# Antibody mutations at an acidic surface of a GYD domain

The target, a GYD domain-containing protein from Alphaproteobacteria, presents a largely helical site where acidic side chains lie among small alanines, a few bulky hydrophobic residues and a lysine. A binder must compensate these charges as it displaces water, while also fitting the nonpolar surface between them.

Target sequence: MSTYWITFRIHDSGNSQERRDDLYAAINDISTMWWVEPTSFIVFESSESADTIAAKAKAAIRPSVDIVLLGMTEFKTARLIGAAVDHDIDQLIPFLKRV

Starting antibody Fv: VH: EVQLVQSGAEVKKPGASVKVSCKASGYAFTPFSIYWVRQAPGQGLEWIGEIDPYNGKTNFNEKFKSRATLTVDTSTSTAYLELSSLRSEDTAVYYCARGASGKYWGQGTLVTVSS VL: DIQMTQSPSSLSASVGDRVTITCKASQNVYRRLAWFQQKPGKAPKGLIRSASILQSGVPSRFSGSGSGTDFTLTISSLQPEDFATYYCQQISSGTKTFGQGTKVEIK

Structure prediction before any mutation:
Amino acid sequence: MSTYWITFRIHDSGNSQERRDDLYAAINDISTMWWVEPTSFIVFESSESADTIAAKAKAAIRPSVDIVLLGMTEFKTARLIGAAVDHDIDQLIPFLKRV
Amino acid sequence: EVQLVQSGAEVKKPGASVKVSCKASGYAFTPFSIYWVRQAPGQGLEWIGEIDPYNGKTNFNEKFKSRATLTVDTSTSTAYLELSSLRSEDTAVYYCARGASGKYWGQGTLVTVSS
Amino acid sequence: DIQMTQSPSSLSASVGDRVTITCKASQNVYRRLAWFQQKPGKAPKGLIRSASILQSGVPSRFSGSGSGTDFTLTISSLQPEDFATYYCQQISSGTKTFGQGTKVEIK
């Protein structure tokens, strides 16, 4: 079980809202917990490998025009600034410091 | 135009098995789980289980685990539910749905189990 | 298994009424909760994901709130098309359990 994050940009053309919804749905289906309060950013917990997650995200978007960056929280450094109200982020990133 | 099209109604005797198909179209099949849900007449929704089409991994409601089999055929984008050792209380409409979002559902398959 | 208990089991309301339905989980499900609408003879329709996020195409009179064990679906001004049965579902862990449903009937 690992904690991942993605950030993404869905190009505003064609069925972009459907592709955006599909990316959320794909990550939702493999997540045990997630934090989606910021736009275009998801922190989530999954038992799937980074390669599997990347393959599913790729299939949900249009890679010729869309972008997804997938990473892990293994660096143990995080700062949260502002009016975040969904406290699941504190469980997902237990080393998080609010500033 | 995402669609989940299920196989037709079935009438079965107690002790038999049934296999319900769910053909997906209009989207990439492998990134999303397929949920199976049933609803007995006049009753609420009951989650049976899910399958991940990417790798075939399953998760079952413990109530069904010994009698239910979930499979996928990725070449035809089709999911299958097989339920064995049927009883009269298995009479229900069986639905497939694309993942937890609940955005896309099949039309339902009525399975009637009677002597 | 995590049990999901809805209240009330049924209610009668008039067009324009504010309707509130609650869902209680037997243990913490975080925000991993969805709400569904079902009309007779039809498949369920997703309304809300992650406790409070409205699905696309769902009218803004629907809203959801809560986290942990206590969740609420609110319809701010009931419309004729809203007479249906509503279900919550937890997707946090184990069996992805539905509540027993709440039937909203015309008064």
């Amino acid at each position: 079980m690992s904690t991942y994050w993605i950030t993404f940009r869905i190009h505003d053309s064609g069925n972009s809202q459907e592709r955006r919804d599909d990316l959320y749905a794909a990550i939702n289906d493999i997540s045990t917990m997630w934090w989606v309060e910021p736009t275009s950013f998801i922190v989530f917990e999954s038992s799937e490998s980074a390669d599997t997650i990347a393959a599913k995200a790729k299939a949900a978007i249009r890679p010729s025009v869309d972008i997804v960056l997938l990473g892990m929280t293994e660096f143990k450094t995080a700062r949260l600034i502002g009016a975040a109200v969904d406290h699941d982020i504190d469980q997902l990133i237990p080393f998080l410091k609010r500033v | 135009e995402v669609q989940l099209v299920q196989s037709g109604a079935e009438v079965k005797k107690p002790g038999a098995s049934v296999k319900v198909s769910c053909k997906a179209s209009g989207y990439a099949f492998t990134p999303f789980s397929i949920y199976w849900v049933r609803q007995a007449p006049g009753q609420g929704l009951e989650w049976i289980g899910e399958i991940d089409p990417y790798n075939g991994k399953t998760n079952f409601n413990e109530k069904f685990k010994s009698r239910a089999t979930l499979t996928v055929d990725t070449s035809t984008s089709t999911a299958y539910l097989e339920l064995s050792s049927l009883r009269s209380e298995d009479t229900a409409v069986y639905y497939c749905a694309r993942g937890a979002s609940g955005k896309y559902w099949g039309q339902g398959t009525l399975v009637t189990v009677s002597s | 298994d995590i049990q999901m208990t809805q209240s009330p089991s049924s209610l009668s309301a008039s067009v324009g009424d504010r309707v509130t339905i609650t869902c209680k989980a037997s243990q913490n499900v975080y925000r991993r909760l969805a709400w569904f609408q079902q009309k007779p003879g039809k498949a369920p329709k997703g309304l809300i994901r992650s406790a409070s996020i409205l699905q696309s195409g769902v009218p803004s009179r629907f809203s959801g709130s809560g986290s942990g064990t206590d969740f609420t679906l609110t319809i701010s001004s009931l419309q004729p098309e809203d007479f249906a049965t509503y279900y919550c579902q937890q997707i946090s862990s184990g069996t992805k359990t539905f509540g027993q449903g709440t039937k909203v009937e015309i008064k």

All structures and binding outcomes here come from computed predictions rather than measurements. Numbering is sequential along each chain, without an antibody numbering scheme. H: and L: mark the binder's heavy and light chains, and unprefixed residues belong to the target.

## H:K103F

With H:K103F in place, the binder is predicted to fall far below the starting design. H:K103, in CDR-H3, forms a salt bridge with D21, and the variant yields no reliable model of the complex. Phenylalanine offers neither charge nor a hydrogen-bond donor, so it plausibly leaves the carboxylate without a partner. The starting design remains the best design so far.

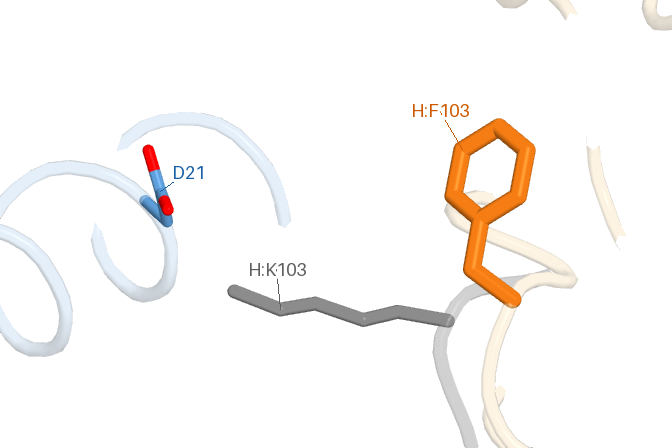
H:K103F beside D21, with the old side chain in gray, the new one in orange and target residues in blue. Only one of the repeated predictions is pictured each time, with dashes for its possible hydrogen bonds; the discussion ignores those that don't recur across predictions.

## L:S50I

The L:S50I variant is scored against the best design so far, and its predicted binding is worse. In CDR-L2, serine hydrogen bonds to W34, whereas isoleucine rests against Y24 and W34 without that bond.

Contacts also shift across the heavy chain. H:F32 exchanges A25 for A60, H:A100 meets N28, and H:Y104 hydrogen bonds to E18, while H:A28 loses A59 and H:Y54 loses A55. The added nonpolar contact apparently does not repay the lost bond and the rearrangement, and serine stays.

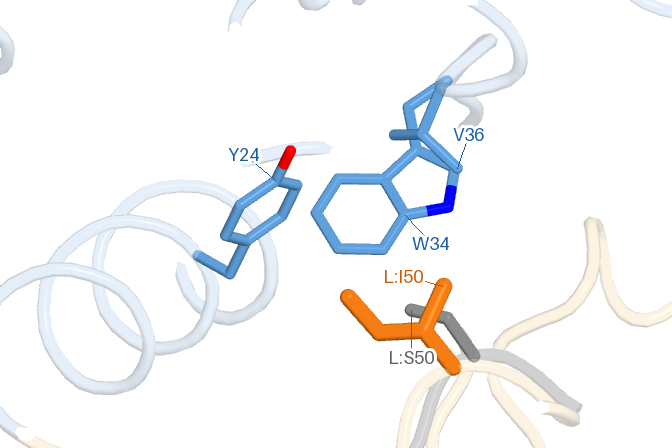
L:S50I near Y24, W34 and V36, with the old binder laid onto the new pose.

## H:P31D/H:N55H

Given H:P31D/H:N55H, the binder will likely bind the target far worse. H:P31 in CDR-H1 lies against K56 and A59, while H:N55 in CDR-H2 only grazes E48. The variant cannot be placed with confidence. Aspartate might pair with K56, but it also puts charge beside an alanine and removes proline's backbone constraint. The two effects on binding cannot be separated, and neither mutation is kept.

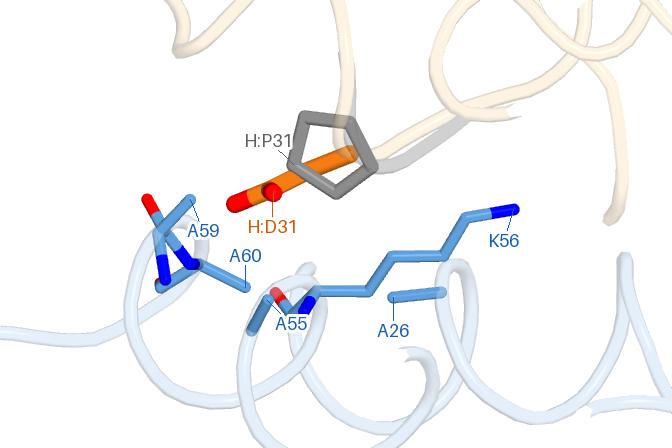
H:P31D near K56 and A59, with the variant laid onto the earlier design's pose.

## H:D52Y/L:S56G

The predicted result of H:D52Y/L:S56G is much poorer binding. H:D52, in CDR-H2, forms a salt bridge with K56 but also sits near the like charge of E48. L:S56, in CDR-L2, hydrogen bonds to D21. Tyrosine would relieve the repulsion at the price of the salt bridge, and glycine removes a hydroxyl. Either change could explain why no dependable pose emerges, and both are discarded.

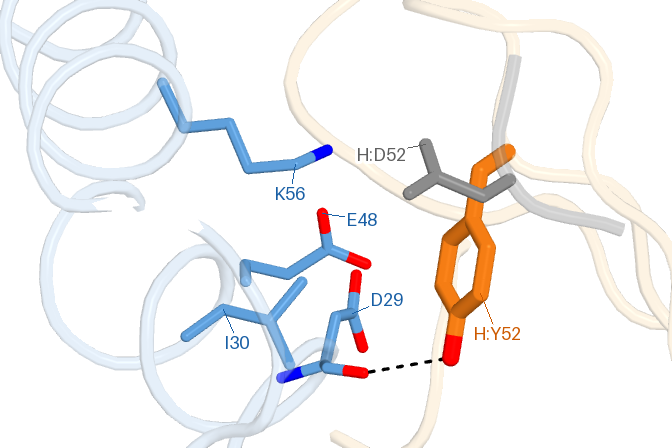
H:D52Y among D29, I30, E48 and K56.

## H:P31R

Of the best design so far and the H:P31R variant, the former is predicted to be the far better binder. Here the proline that touches K56 and A59 changes alone, and the complex becomes too uncertain to interpret. Although the site is acidic overall, arginine at this position would approach a lysine. Loss of the compact, rigid ring is another possible cause, one shared with the aspartate variant. Proline is retained.

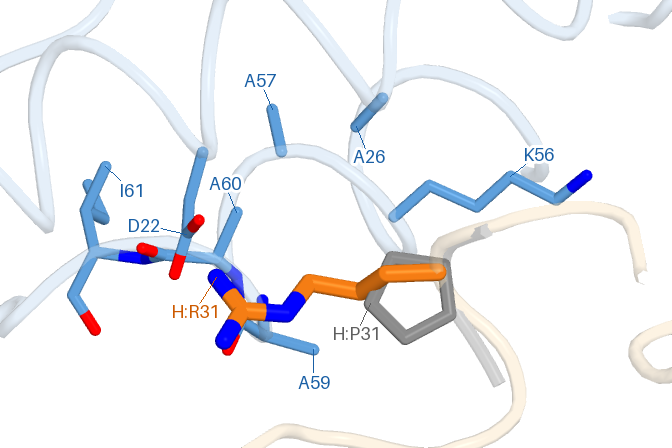
H:P31R near K56, A59 and A60, with the variant superimposed on the earlier design's pose.

## H:F32T

The H:F32T variant, set against the best design so far, is a much weaker binder in the prediction. H:F32 in CDR-H1 covers D22, A25 and A26, where the short alanine side chains leave room for a ring to lie against the helix. Threonine probably cannot span this patch, although the model is too uncertain to show its contacts. The mutation is dropped.

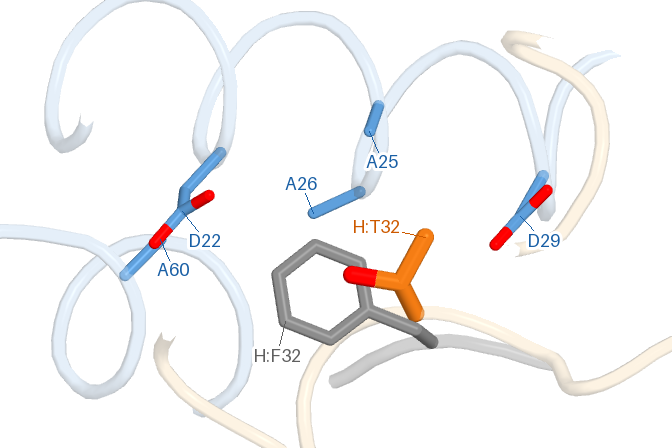
H:F32T facing D22, A25 and A26.

## L:I91L

With L:I91L in place, the binder is expected to underperform the best design so far by a wide margin. L:I91 in CDR-L3 makes only marginal contact with N28, and the leucine variant has no well-defined binding mode. The contacts do not explain so large a loss. Moving the side-chain branch might disturb the antibody's own loop packing, but this is conjecture. Isoleucine stays.

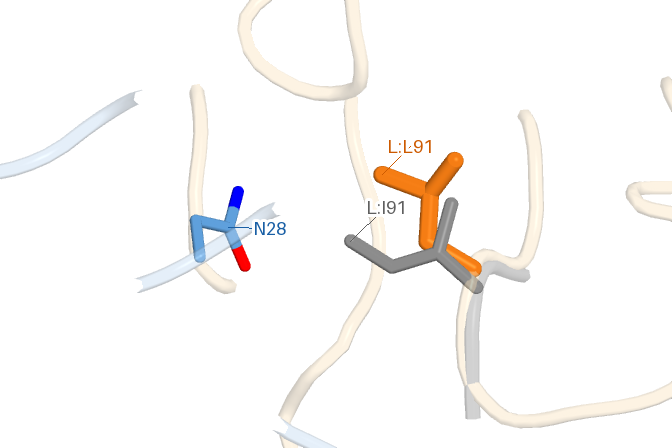
L:I91L beside N28.

## H:S33A/H:D52N

Scored against the best design so far, H:S33A/H:D52N has far worse predicted binding. H:S33 in CDR-H1 touches D29 and makes a backbone hydrogen bond to it, while H:D52 pairs with K56. No trustworthy complex results. Alanine could in principle keep a main-chain bond, whereas asparagine cannot keep a salt bridge. This suggests that the lost charge matters, though neither mutation is isolated. Both are rejected.

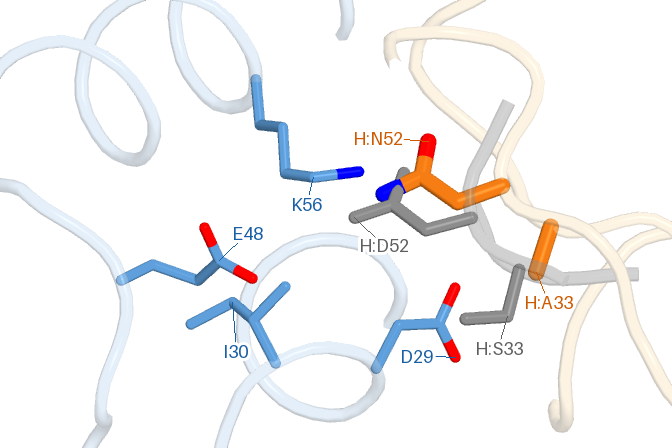
H:S33A/H:D52N near D29, I30, E48 and K56.

## H:D52Q/H:Y54S

If the binder receives H:D52Q/H:Y54S, it will likely bind much more weakly. These CDR-H2 residues converge on K56: the aspartate supplies a countercharge, and the tyrosine lies across T52, A55 and K56. Glutamine and serine would remove both the charge and the broad ring, and the variant's placement is unresolved. The pair is not kept. Each neutral replacement of H:D52 tried has a second mutation alongside it, so the salt bridge's importance remains an inference.

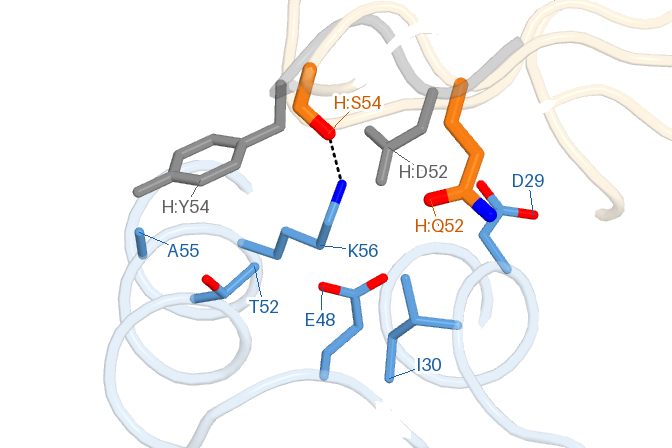
H:D52Q/H:Y54S near E48, T52, A55 and K56.

## H:P31W/H:R98V

For H:P31W/H:R98V, the prediction is sharply poorer binding. Tryptophan puts a large ring where proline meets K56 and A59, and valine removes the salt bridge from H:R98 in CDR-H3 to D22. Crowding, an unpaired target carboxylate or both could be responsible. No credible pose is available to distinguish them, and the design is unchanged.

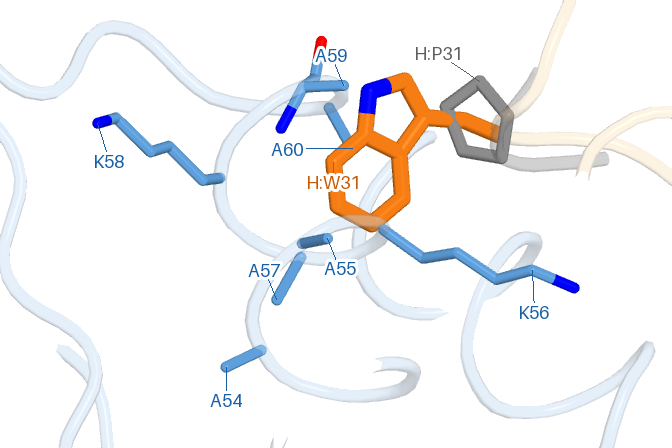
H:P31W near A55, K56 and A59, with the variant overlaid on the earlier design's pose.

## L:Y30E

Between the L:Y30E variant and the best design so far, the prediction heavily favors the latter. L:Y30 in CDR-L1 contacts M33, D88 and Q91, while the glutamate variant gives no reliable arrangement. Glutamate removes an aromatic surface from beside the methionine and brings negative charge toward D88, both plausibly unfavorable. It is not carried forward.

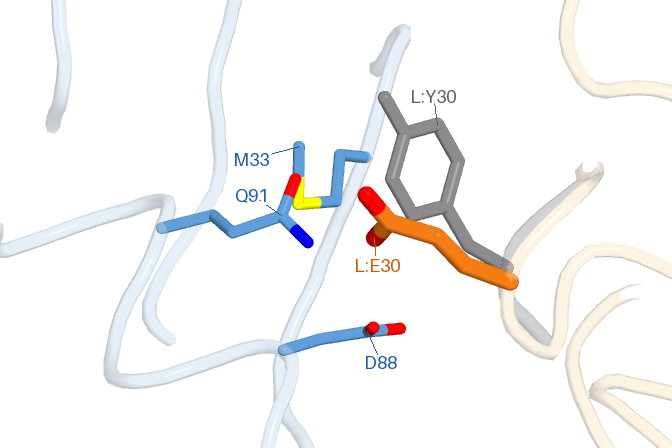
L:Y30E near M33, D88 and Q91, with the variant placed on the earlier design's pose.

## H:P31V/H:Y54F

The H:P31V/H:Y54F variant is computed to be a far weaker binder than the best design so far. The original residues together cover T52, A55, K56 and A59. Both replacements could offer nonpolar contact, yet the complex is not confidently modelled, so the contacts alone give little explanation. Proline's backbone constraint or tyrosine's hydroxyl may matter beyond simple hydrophobicity. Both original residues stay.

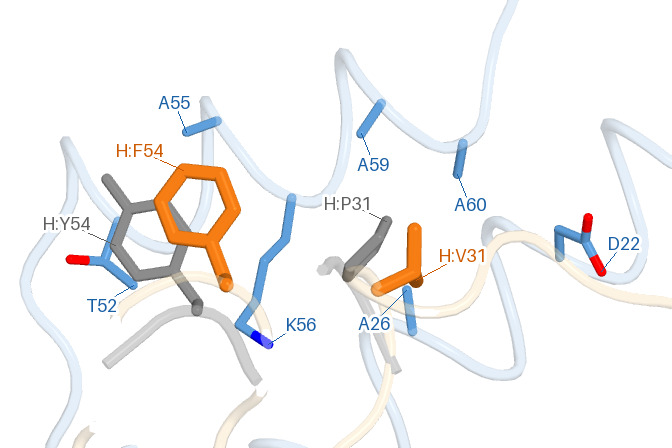
H:P31V/H:Y54F near T52, A55, K56 and A59.

## L:Y30H/L:S92L

With L:Y30H/L:S92L in place, the binder is predicted to outperform the best design so far. L:H30 keeps the tyrosine's contacts with M33 and D88, gives up Q91 and adds a hydrogen bond to D88. In CDR-L3, L:L92 settles against T32, which serine scarcely reaches. L:R32 also gains a hydrogen bond to the T32 backbone and contact with W34.

Unlike glutamate, histidine offers the aspartate a donor while retaining a ring, and leucine extends the nonpolar contact. Either or both may account for the gain. The double mutant becomes the best design so far.

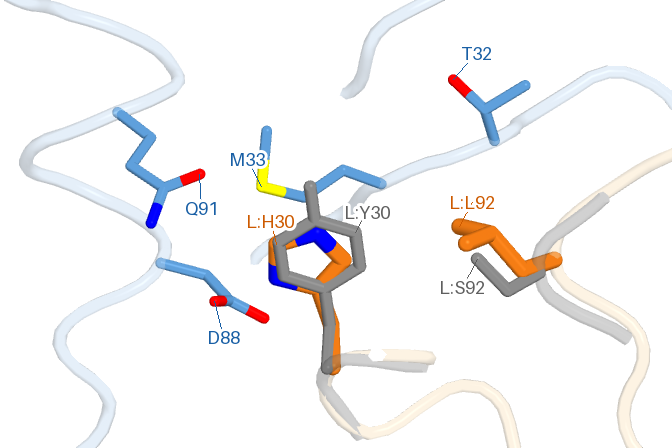
L:Y30H/L:S92L near T32, M33, D88 and Q91.

## H:F32Q/L:R32K

When H:F32Q/L:R32K is scored against this new best design, its predicted binding is far worse. Glutamine replaces the ring over D22, A25 and A26. L:R32 in CDR-L1 hydrogen bonds to the backbone of N28, S31 and T32 and to the N28 side chain, and also touches W34. Lysine preserves the charge but lacks arginine's planar array of donors. Either loss could underlie the uncertain pose, and neither mutation is adopted.

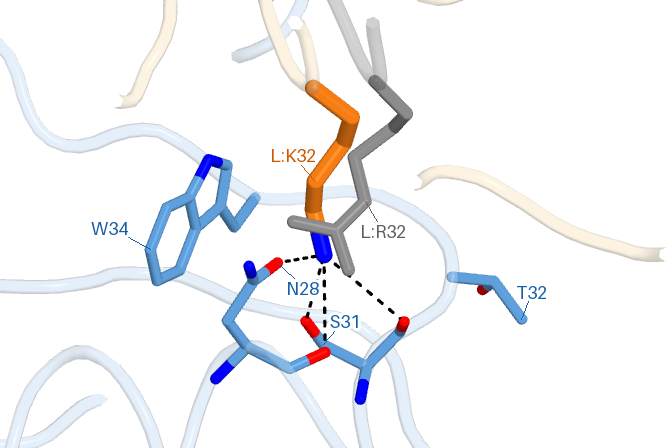
L:R32K near N28, S31, T32 and W34.

## H:P31D/L:R32S

Given H:P31D/L:R32S, the binder will likely bind far worse than the best design so far. Aspartate again replaces the proline against K56 and A59, and serine is probably too short to reproduce the arginine's bonds to N28, S31 and T32. No convincing complex emerges, and the pair is set aside. Since both L:R32 variants also alter CDR-H1, the arginine's own contribution is not isolated.

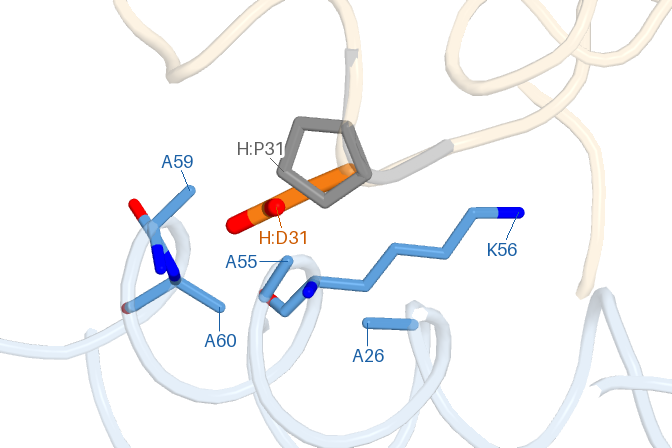
H:P31D near A26, K56 and A59, with the variant laid onto the earlier design's pose.

## H:R98H

The computed outcome of H:R98H is much poorer binding. The arginine forms a salt bridge with D22, and the histidine variant cannot be positioned reliably. Histidine is shorter and mostly uncharged at neutral pH. Together with the earlier valine variant, this single mutation suggests a need for both reach and positive charge. Arginine stays.

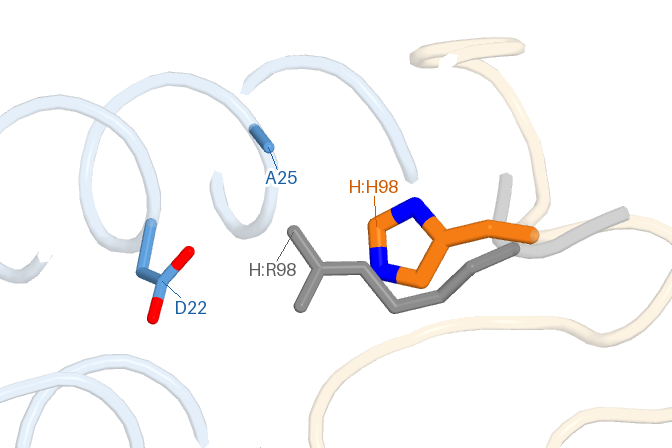
H:R98H beside D22 and A25.

## H:S33H

Of the best design so far and the H:S33H variant, the predicted better binder is the variant. Like serine, histidine touches D29 and makes a backbone hydrogen bond to it, so the contacts do not explain the gain. The larger polar ring may fit the space beside D29 more closely than serine or alanine can. The mutation is kept.

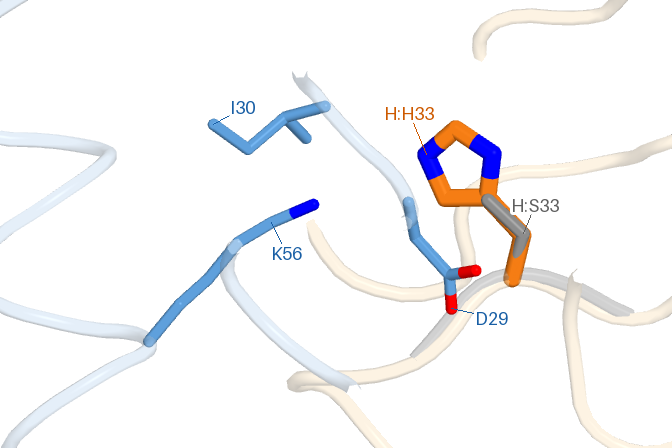
H:S33H near D29, I30 and K56.

## The resulting design

The best design overall carries H:S33H/L:Y30H/L:S92L. It is predicted to bind far better than the starting design, although confidence in its modelled interface is only moderate.

Final sequence: VH: EVQLVQSGAEVKKPGASVKVSCKASGYAFTPFHIYWVRQAPGQGLEWIGEIDPYNGKTNFNEKFKSRATLTVDTSTSTAYLELSSLRSEDTAVYYCARGASGKYWGQGTLVTVSS VL: DIQMTQSPSSLSASVGDRVTITCKASQNVHRRLAWFQQKPGKAPKGLIRSASILQSGVPSRFSGSGSGTDFTLTISSLQPEDFATYYCQQILSGTKTFGQGTKVEIK

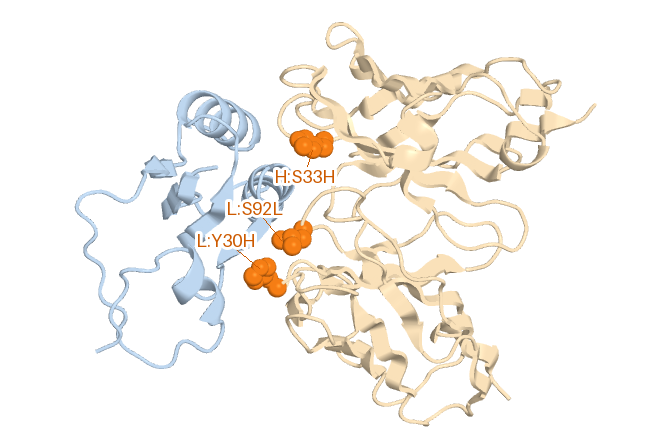
The whole final complex, with the target in pale blue, the binder in pale orange and side chains that differ from the start as orange spheres.

## What the predictions favor at this site

The predictions favor charges matched to their immediate neighbors. Long cationic side chains at H:103 and H:98 pair with D21 and D22, and a neutral replacement at either position is very costly. H:K57 with E48 and L:R31 with D86 follow the same pattern but are untested. Aspartate at H:52 appears to suit K56 despite nearby E48, on the evidence of double mutants only.

The helical surface favors compact, rigid proline at H:31 and an aromatic ring at H:32, with H:Y54 probably contributing beside K56. Around N28 to W34, the favored arrangement has arginine at L:32 for backbone hydrogen bonds, a small hydroxyl-bearing residue at L:50 and isoleucine at L:91. The predicted gains come from histidine at H:33 beside D29, and from the combination of histidine at L:30, bonding to D88, with leucine at L:92 against T32.

The predictions argue against placing an acid beside D88, trading polar bonds for hydrophobic bulk, and assuming that a conservative mutation is harmless where a residue has little contact with the target.